A nanobody against 5-carboxymethyl-2-hydroxymuconate isomerase

The binder covers a largely helical patch, bordered by loops, on 5-carboxymethyl-2-hydroxymuconate isomerase from Gammaproteobacteria. Every structure and outcome here comes from computation, so effects on binding are informed guesses rather than measurements.

Target sequence: MPHCIIEYSEGLEASTAPADLINAVFQGALSSGLFTEPDIKTRALCYKHYQTGSKQQEFVHVTLKILSGRTIEQRSDLSEAVLKGLQVIELSDVSLTVEVCNMEKYSYAKAVQ

Starting nanobody: QVQLVESGGGLVQAGGSLRLSCAASRSDIEFLRMGWYRQAPGKQRELVADIYYGGLTFYADSVKGRFTIARDNAKNTAYLQMNSLKPEDTAVYYCNAREKFRSRDELWGQGTQVTVSS

Predicted structure:
């Protein structure tokens, strides 16, 4: 059950719609082959206040929270696919980062209504 | 061992079209990514296009709008449709693939020559 959490700097909105980031990450996660389409939950949070080095470089950071039990190779495939999805947007002068975090399966609960 | 076999290269006039195919020698292997690189004489090998298992595609700027990559996961085959070919597209085209859930090795085809005459 992947929760795809996008954090991005407000300055990026001058050239990119947040919906495009969300779609890019969603397509990347789908393209990894690890998940069925309805299970992918993607959202974005804008950071108004940030610093990235001495010059204000824009950023996109994606955290992919997935249930534990996948191998390092599966997680590596996932982060590669999501990073590639972001690169399709052709963002310029931006830091793009993706990490995969395990969620503990024993404390995760889900219901669909 | 899995082998990638390219076909569809050849000589074509500028403005013409070619369709490259890359087939894997085994049907029981899934690839995260399949794609095409090219190398012209005296130049470095460059990515042309790739396509991920779930359909995500990427194109080099020099081929956008002219080339289309597709894959048939059931046949372990990738296709590169090359339209509006230019002399600068002349190169050896190499199929490349990476197996899902085994990230250590990339597979390469032997290459197929594409020559675009003016």
């Amino acid at each position: 059950m992947p929760h795809c959490i996008i954090e991005y700097s407000e300055g990026l909105e001058a050239s990119t719609a947040p919906a495009d980031l969300i779609n890019a990450v969603f397509q990347g996660a789908l393209s990894s082959g690890l998940f069925t389409e309805p299970d992918i939950k993607t959202r974005a949070l804008c950071y108004k206040h940030y610093q990235t080095g001495s010059k204000q470089q824009e950023f996109v950071h994606v955290t992919l929270k997935i249930l534990s039990g996948r191998t390092i190779e599966q997680r590596s495939d996932l982060s590669e696919a999501v990073l590639k999805g972001l690169q399709v947007i052709e963002l310029s002068d931006v830091s793009l980062t993706v990490e995969v975090c395990n969620m503990e399966k024993y404390s995760y609960a889900k219901a669909v209504q | 061992q899995v082998q990638l076999v390219e076909s569809g290269g050849g000589l074509v006039q500028a403005g013409g079209s070619l369709r490259l195919s890359c087939a894997a020698s085994r049907s029981d292997i899934e690839f995260l990514r399949m794609g095409w690189y090219r190398q012209a004489p005296g130049k470095q090998r460059e990515l042309v296009a790739d396509i991920y298992y779930g359909g995500l595609t990427f194109y080099a700027d020099s081929v956008k709008g002219r080339f289309t990559i597709a894959r048939d996961n059931a046949k372990n085959t990738a296709y590169l449709q090359m339209n509006s070919l230019k002399p600068e597209d002349t190169a050896v085209y190499y199929c490349n693939a990476r197996e899902k859930f085994r990230s250590r090795d990339e597979l390469w085809g032997q290459g197929t020559q594409v020559t675009v005459s003016s």

Numbering runs sequentially along each chain, without an antibody scheme. The patch includes the target's small S31, S32 and G33 and its charged D77, E80 and K84. Each candidate changes the running best, initially the starting nanobody.

1. Q: Does L32H/R33Y/Y52D/L56S impair binding? A: Yes, it is predicted to, and the variant has no reliable placement. Binder L32 loses its hydrophobic side chain beside target S32 and D77, R33 its salt bridge to target E80, and L56 its bulk against target K84 and G85. An aspartate replacing Y52 might also repel that E80, but the effects cannot be separated.

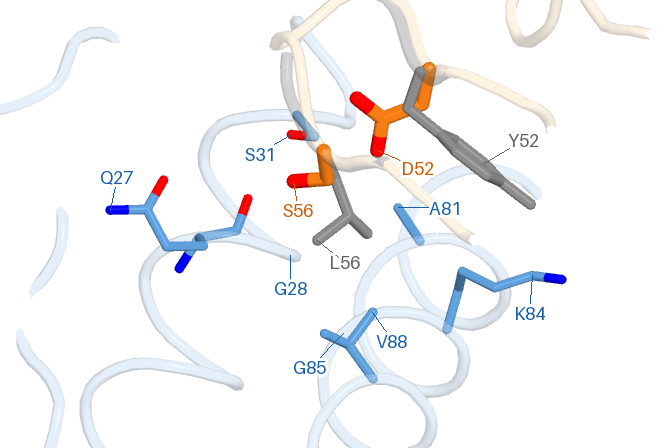
L56S and Y52D on the earlier pose near target S31, A81 and K84, with old side chains gray, new ones orange and target residues blue. Only one of the repeated predictions is pictured each time, with dashes for its possible hydrogen bonds; a bond that most other predictions lack is treated as absent in the text.

2. Q: Is F101Y/R102K/S103G/R104K a stronger binder than the running best? A: Yes, stronger by prediction, and these CDR3 changes carry forward. Y101 keeps the ring against target L34 and Q74 and adds a hydrogen bond to the target's G33 backbone. Where R104 had no lasting contact, K104 hydrogen-bonds to target S76 and pairs with E80. Positions 102 and 103 remain peripheral. The new polar contacts plausibly help, though no change is tested alone.

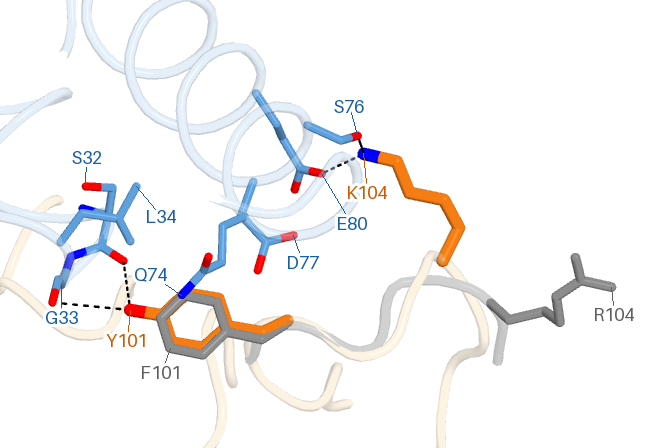
F101Y and R104K with target G33, L34, S76, D77 and E80.

3. Q: If G55W/R98Q were built, would it beat the running best? A: Probably not; it is expected to fall far short. The model cannot place it with confidence. Binder R98 in CDR3 forms salt bridges with target D77 and E80, which neutral glutamine cannot replace. Tryptophan may also crowd the CDR2 turn, where G55 only grazes target S31.

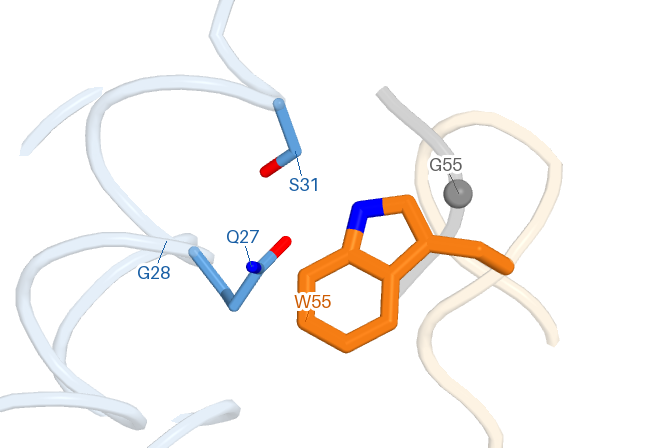
G55W near target Q27, G28 and S31.

4. Q: Is L32V/R33N/K100Y likely to gain or lose affinity? A: Likely to lose a great deal, with no dependable pose. Binder R33 and K100 now only skim the target, whereas L32 in CDR1 rests against target S32 and D77. Shorter valine may fail to fill that space, although the other changes could contribute.

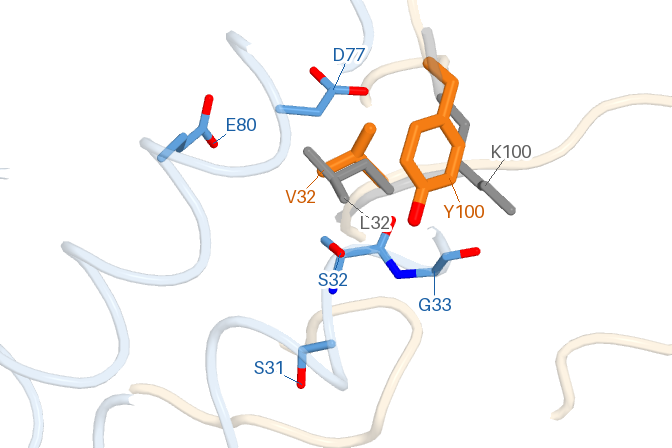
L32V and K100Y on the earlier pose near target S32, G33 and D77.

5. Q: Does G55R/L56Y/R98K/Y101D impair binding? A: Yes, severely in the prediction, which settles on no clear complex. Aspartate removes binder Y101's ring and brings negative charge toward target D77. Lysine keeps the charge at 98 but lacks arginine's broad, forked tip, while both CDR2 changes add bulk near target S31. Any of these could be responsible.

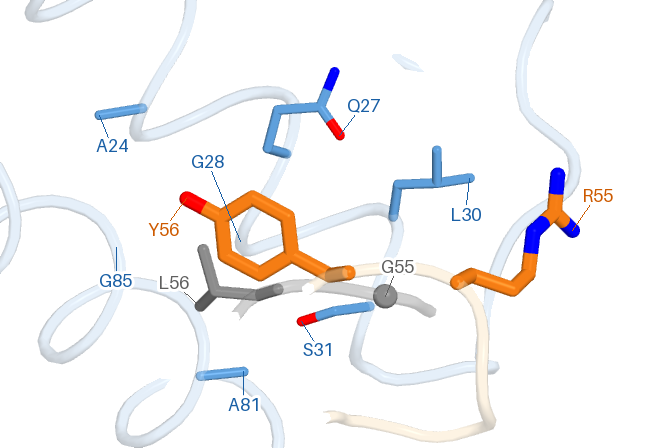
L56Y and G55R near target Q27, S31 and G85.

6. Q: Is Y53L/G54N/L56Y/K104Y a stronger binder than the running best? A: No, it is modelled as much weaker, and its position is uncertain. In CDR2, Y53 lies against target G33, while G54 and L56 hydrogen-bond through backbone to target S31. New side chains could disturb this close approach, and tyrosine at 104 gives up the salt bridge to target E80.

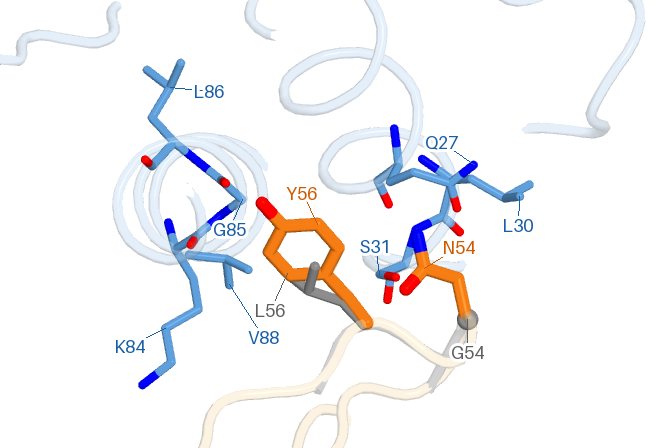
L56Y and G54N on the earlier pose near target S31, K84 and G85.

7. Q: Would Y52K/G54S, once built, beat the running best? A: Probably not; it should fall well short, and no trustworthy pose emerges. Binder Y52 spreads across target E80, A81 and K84. Lysine might complement E80, but it offers no flat face and could repel K84. Serine may also crowd the backbone contact between binder G54 and target S31.

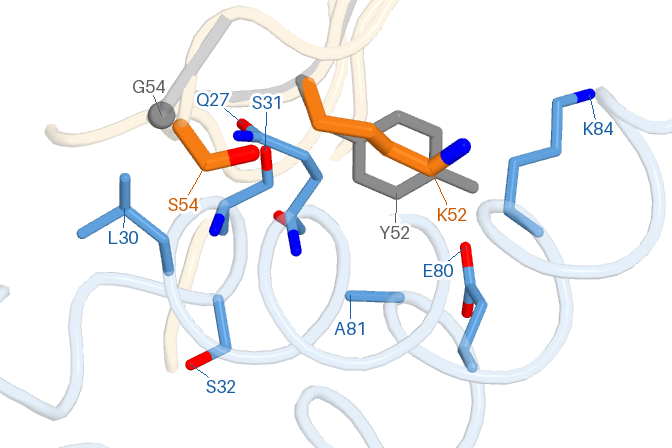
Y52K and G54S on the earlier pose near target S31, E80, A81 and K84.

8. Q: Should R33I/L56S/F58Y gain or lose affinity? A: It is predicted to lose heavily, with its docking unresolved. Binder L56 and F58 both lean on target K84, whose long carbon stem suits nonpolar neighbors. Serine removes much of leucine's cover, tyrosine adds a hydroxyl, and isoleucine replaces an arginine only brushing target E80. The lost leucine is a plausible but unproven cause.

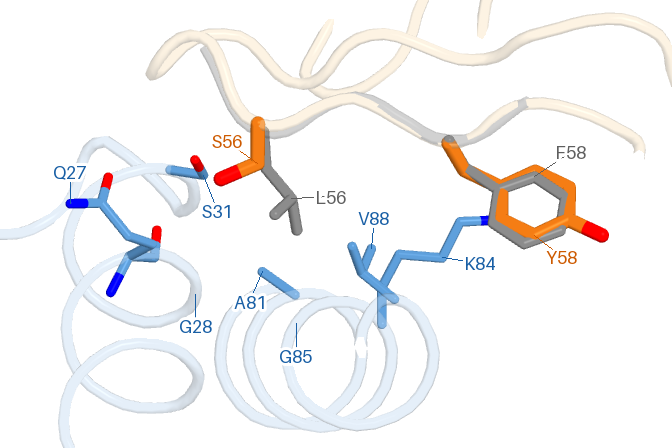
L56S and F58Y on the earlier pose near target K84, G85 and V88.

9. Q: Does Y52W/E99L/K100L impair binding? A: No, predicted binding improves, and this becomes the running best. W52 gives up tyrosine's hydrogen bond to target E80 but lays a broader ring over E80, A81 and K84. The CDR3 leucines make only glancing contact, though removing E99 may ease repulsion near target D77. The set gains even though binder L32 loses its contact with target S32, and G54 its hydrogen bond to target S31. No single change can take the credit.

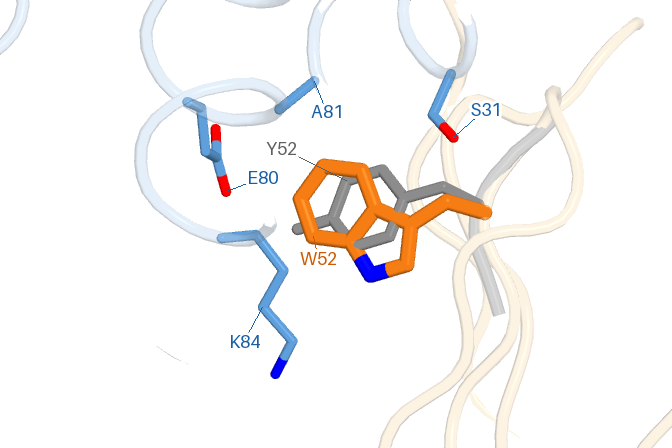
Y52W with target S31, E80, A81 and K84.

10. Q: Is L32W/R33L/G54D/G103R a stronger binder than the running best? A: No, the prediction is far weaker and gives no secure placement. Tryptophan may be too large where binder L32 meets target D77. Leucine removes R33's salt bridge to target E80, present again in the running best. Both glycines, close to target S31 and E73 respectively, also acquire charged side chains that may not fit.

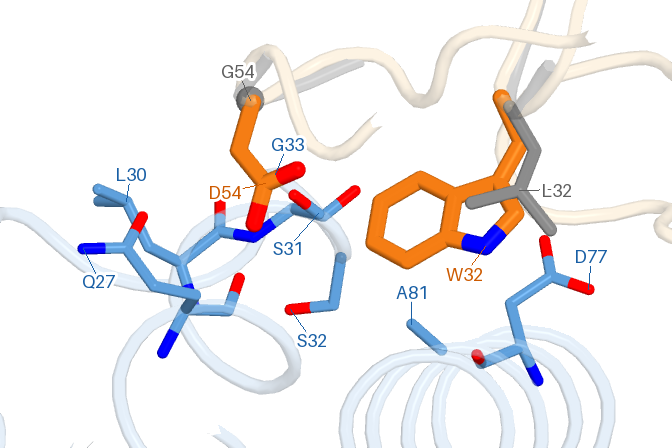
G54D and L32W on the earlier pose near target S31, S32 and D77.

11. Q: Assuming L56F/G103N were built, would it beat the running best? A: Probably not; it is expected to trail badly, without a credible pose. Binder L56 nestles against target K84, G85 and V88. Phenylalanine is also hydrophobic, so shape may be the problem. Alternatively, CDR3 may need the flexibility of G103, which hardly reaches target E73.

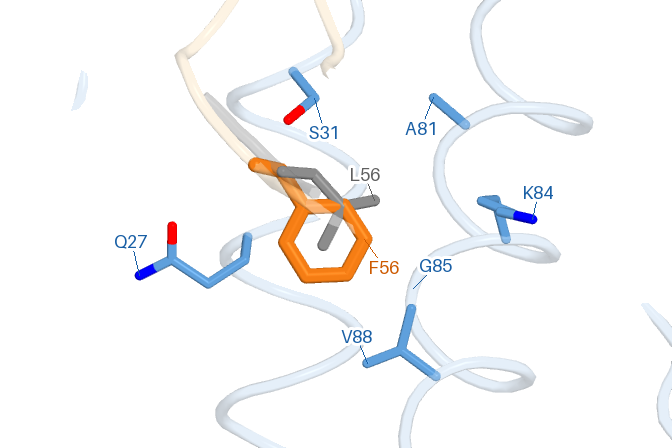
L56F near target K84, G85 and V88.

12. Q: Is L32A likely to gain or lose affinity? A: Likely to lose a lot. This lone change leaves the model unable to position the binder reliably. L32 presses against target D77, and alanine removes most of that side chain. Since candidates with histidine, valine and tryptophan here also fall behind, leucine's size and shape probably matter, perhaps supporting the binder's loops too.

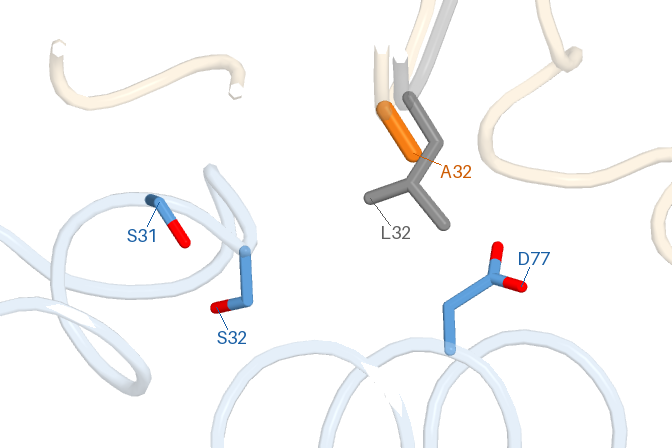
L32A near target S31, S32 and D77.

13. Q: Does F58I/L100R/Y101I/K102R impair binding? A: Yes, the computed loss is large and the pose doubtful. Binder Y101 now hydrogen-bonds to the backbone of target S32, G33 and L34 and lies against L34, Q74 and D77. Isoleucine has neither its ring nor its hydroxyl. That looks costlier than changing the marginal positions 100 and 102, though F58's contact with target K84 is altered as well.

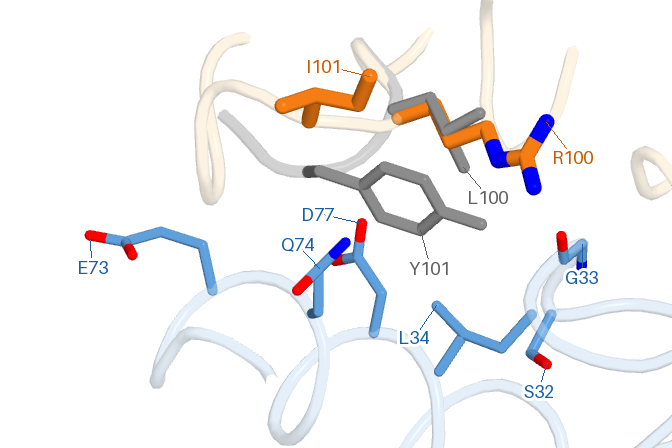
Y101I and L100R on the earlier pose near target G33, L34, Q74 and D77.

14. Q: Is D50N/G54L/L56R/L99A a stronger binder than the running best? A: No, it is predicted to be much weaker, and it docks differently. Binder position 50 loses its salt bridge to target K84, and 99 its faint contact with target D77. L54 now meets target E80, L83 and Q87, while R56 reaches target S76 and S79. These new contacts apparently cannot make up for the original CDR2 fit.

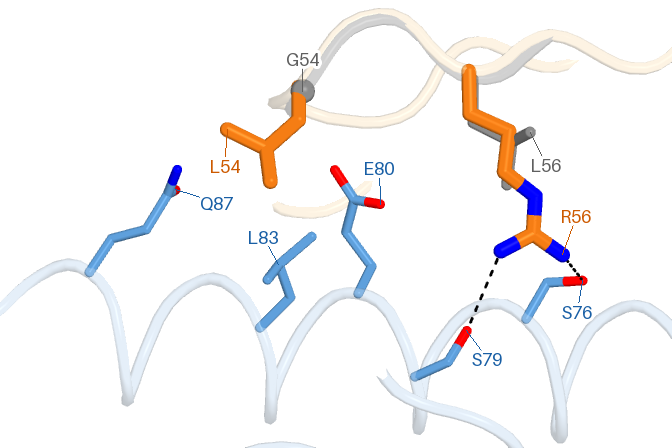
L56R and G54L, with the old binder laid onto the new pose, near target S76, S79, E80, L83 and Q87.

15. Q: If I29V/F58S were built, would it beat the running best? A: Most likely, yes, and both changes are kept. S58 trades a ring resting on target K84 for a hydrogen bond to it, a natural match for lysine's amino group. Position 29 in CDR1 has no persistent target contact either way, but an indirect effect remains possible. Binder R33 loses its salt bridge to target E80.

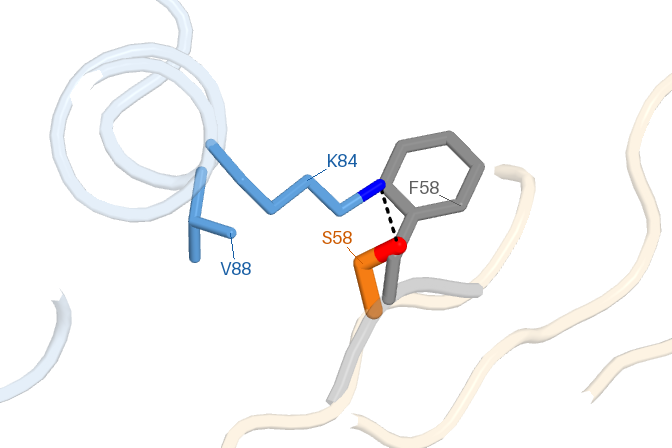
F58S with target K84 and V88.

16. Q: Should R98S gain or lose affinity? A: It is predicted to lose sharply. The salt bridges from binder R98 to target D77 and E80 vanish, and serine makes no lasting contact instead. Together with the poor candidates carrying glutamine or lysine here, this suggests that both arginine's charge and its geometry matter.

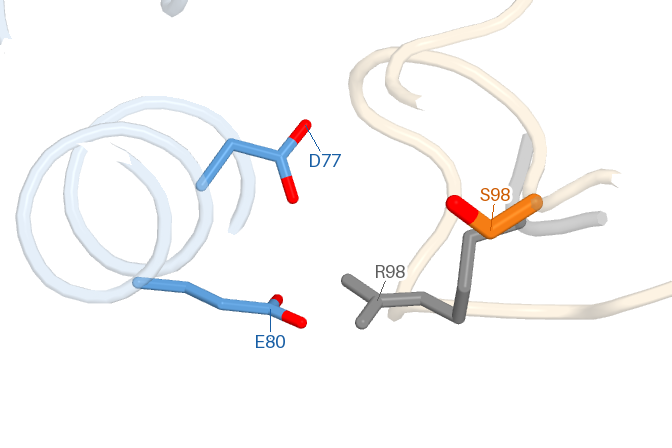
R98S with target D77 and E80.

17. Q: Does R33F impair binding? A: No, it improves predicted binding and is kept. Binder R33 only grazes target E80, and phenylalanine has no consistent target contact, but binder K104 regains its salt bridge to E80. Removing a competing positive charge may help. The contacts do not establish why, and earlier replacements at 33 came with other changes, so they cannot settle it.

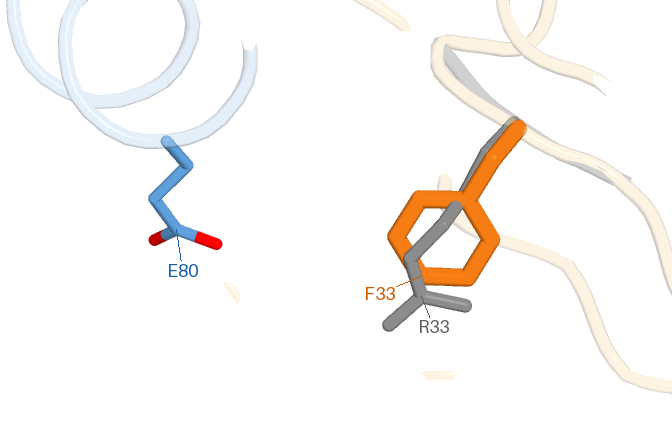
R33F near target E80.

The overall best combines candidates 2, 9, 15 and 17. It is predicted to bind far better than the starting nanobody, with a confidently modelled interface.

Final nanobody: QVQLVESGGGLVQAGGSLRLSCAASRSDVEFLFMGWYRQAPGKQRELVADIWYGGLTSYADSVKGRFTIARDNAKNTAYLQMNSLKPEDTAVYYCNARLLYKGKDELWGQGTQVTVSS

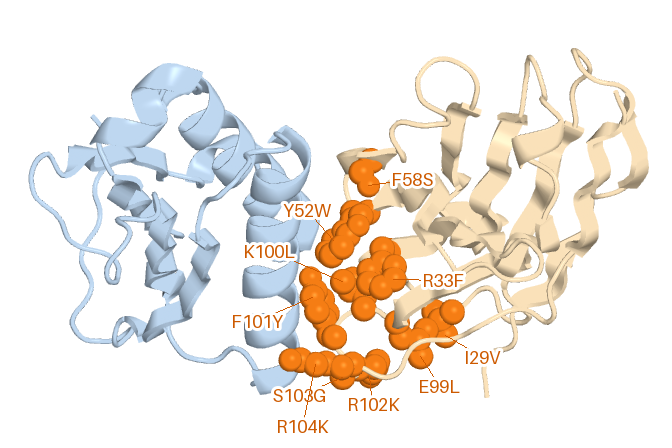
The final complex, with the target pale blue, the binder pale orange and side chains that differ from the start as orange spheres.

The predictions favor well-placed positive charge against the target's D77 and E80: arginine at binder 98, supported by lysine at 104. They also favor leucine at 32 against target D77, and tyrosine at 101 to reach the backbone of target S32 and G33 while covering L34 and Q74.

Around target K84, the favored binder offers an acid at 50, a broad aromatic at 52, leucine at 56 and a small hydroxyl at 58, though these are tested only in combinations. Binder Y53 meets target S31 and G33, and framework K64 pairs with target E90, despite the like-charged binder D61 nearby. At binder 33, phenylalanine is preferred to arginine.

The clearest changes to avoid are shrinking binder L32 and removing R98's charge. On less direct evidence, the predictions also discourage replacing the binder's glycines at 54, 55 and 103, resizing L56, or giving up the rings at 52 and 101.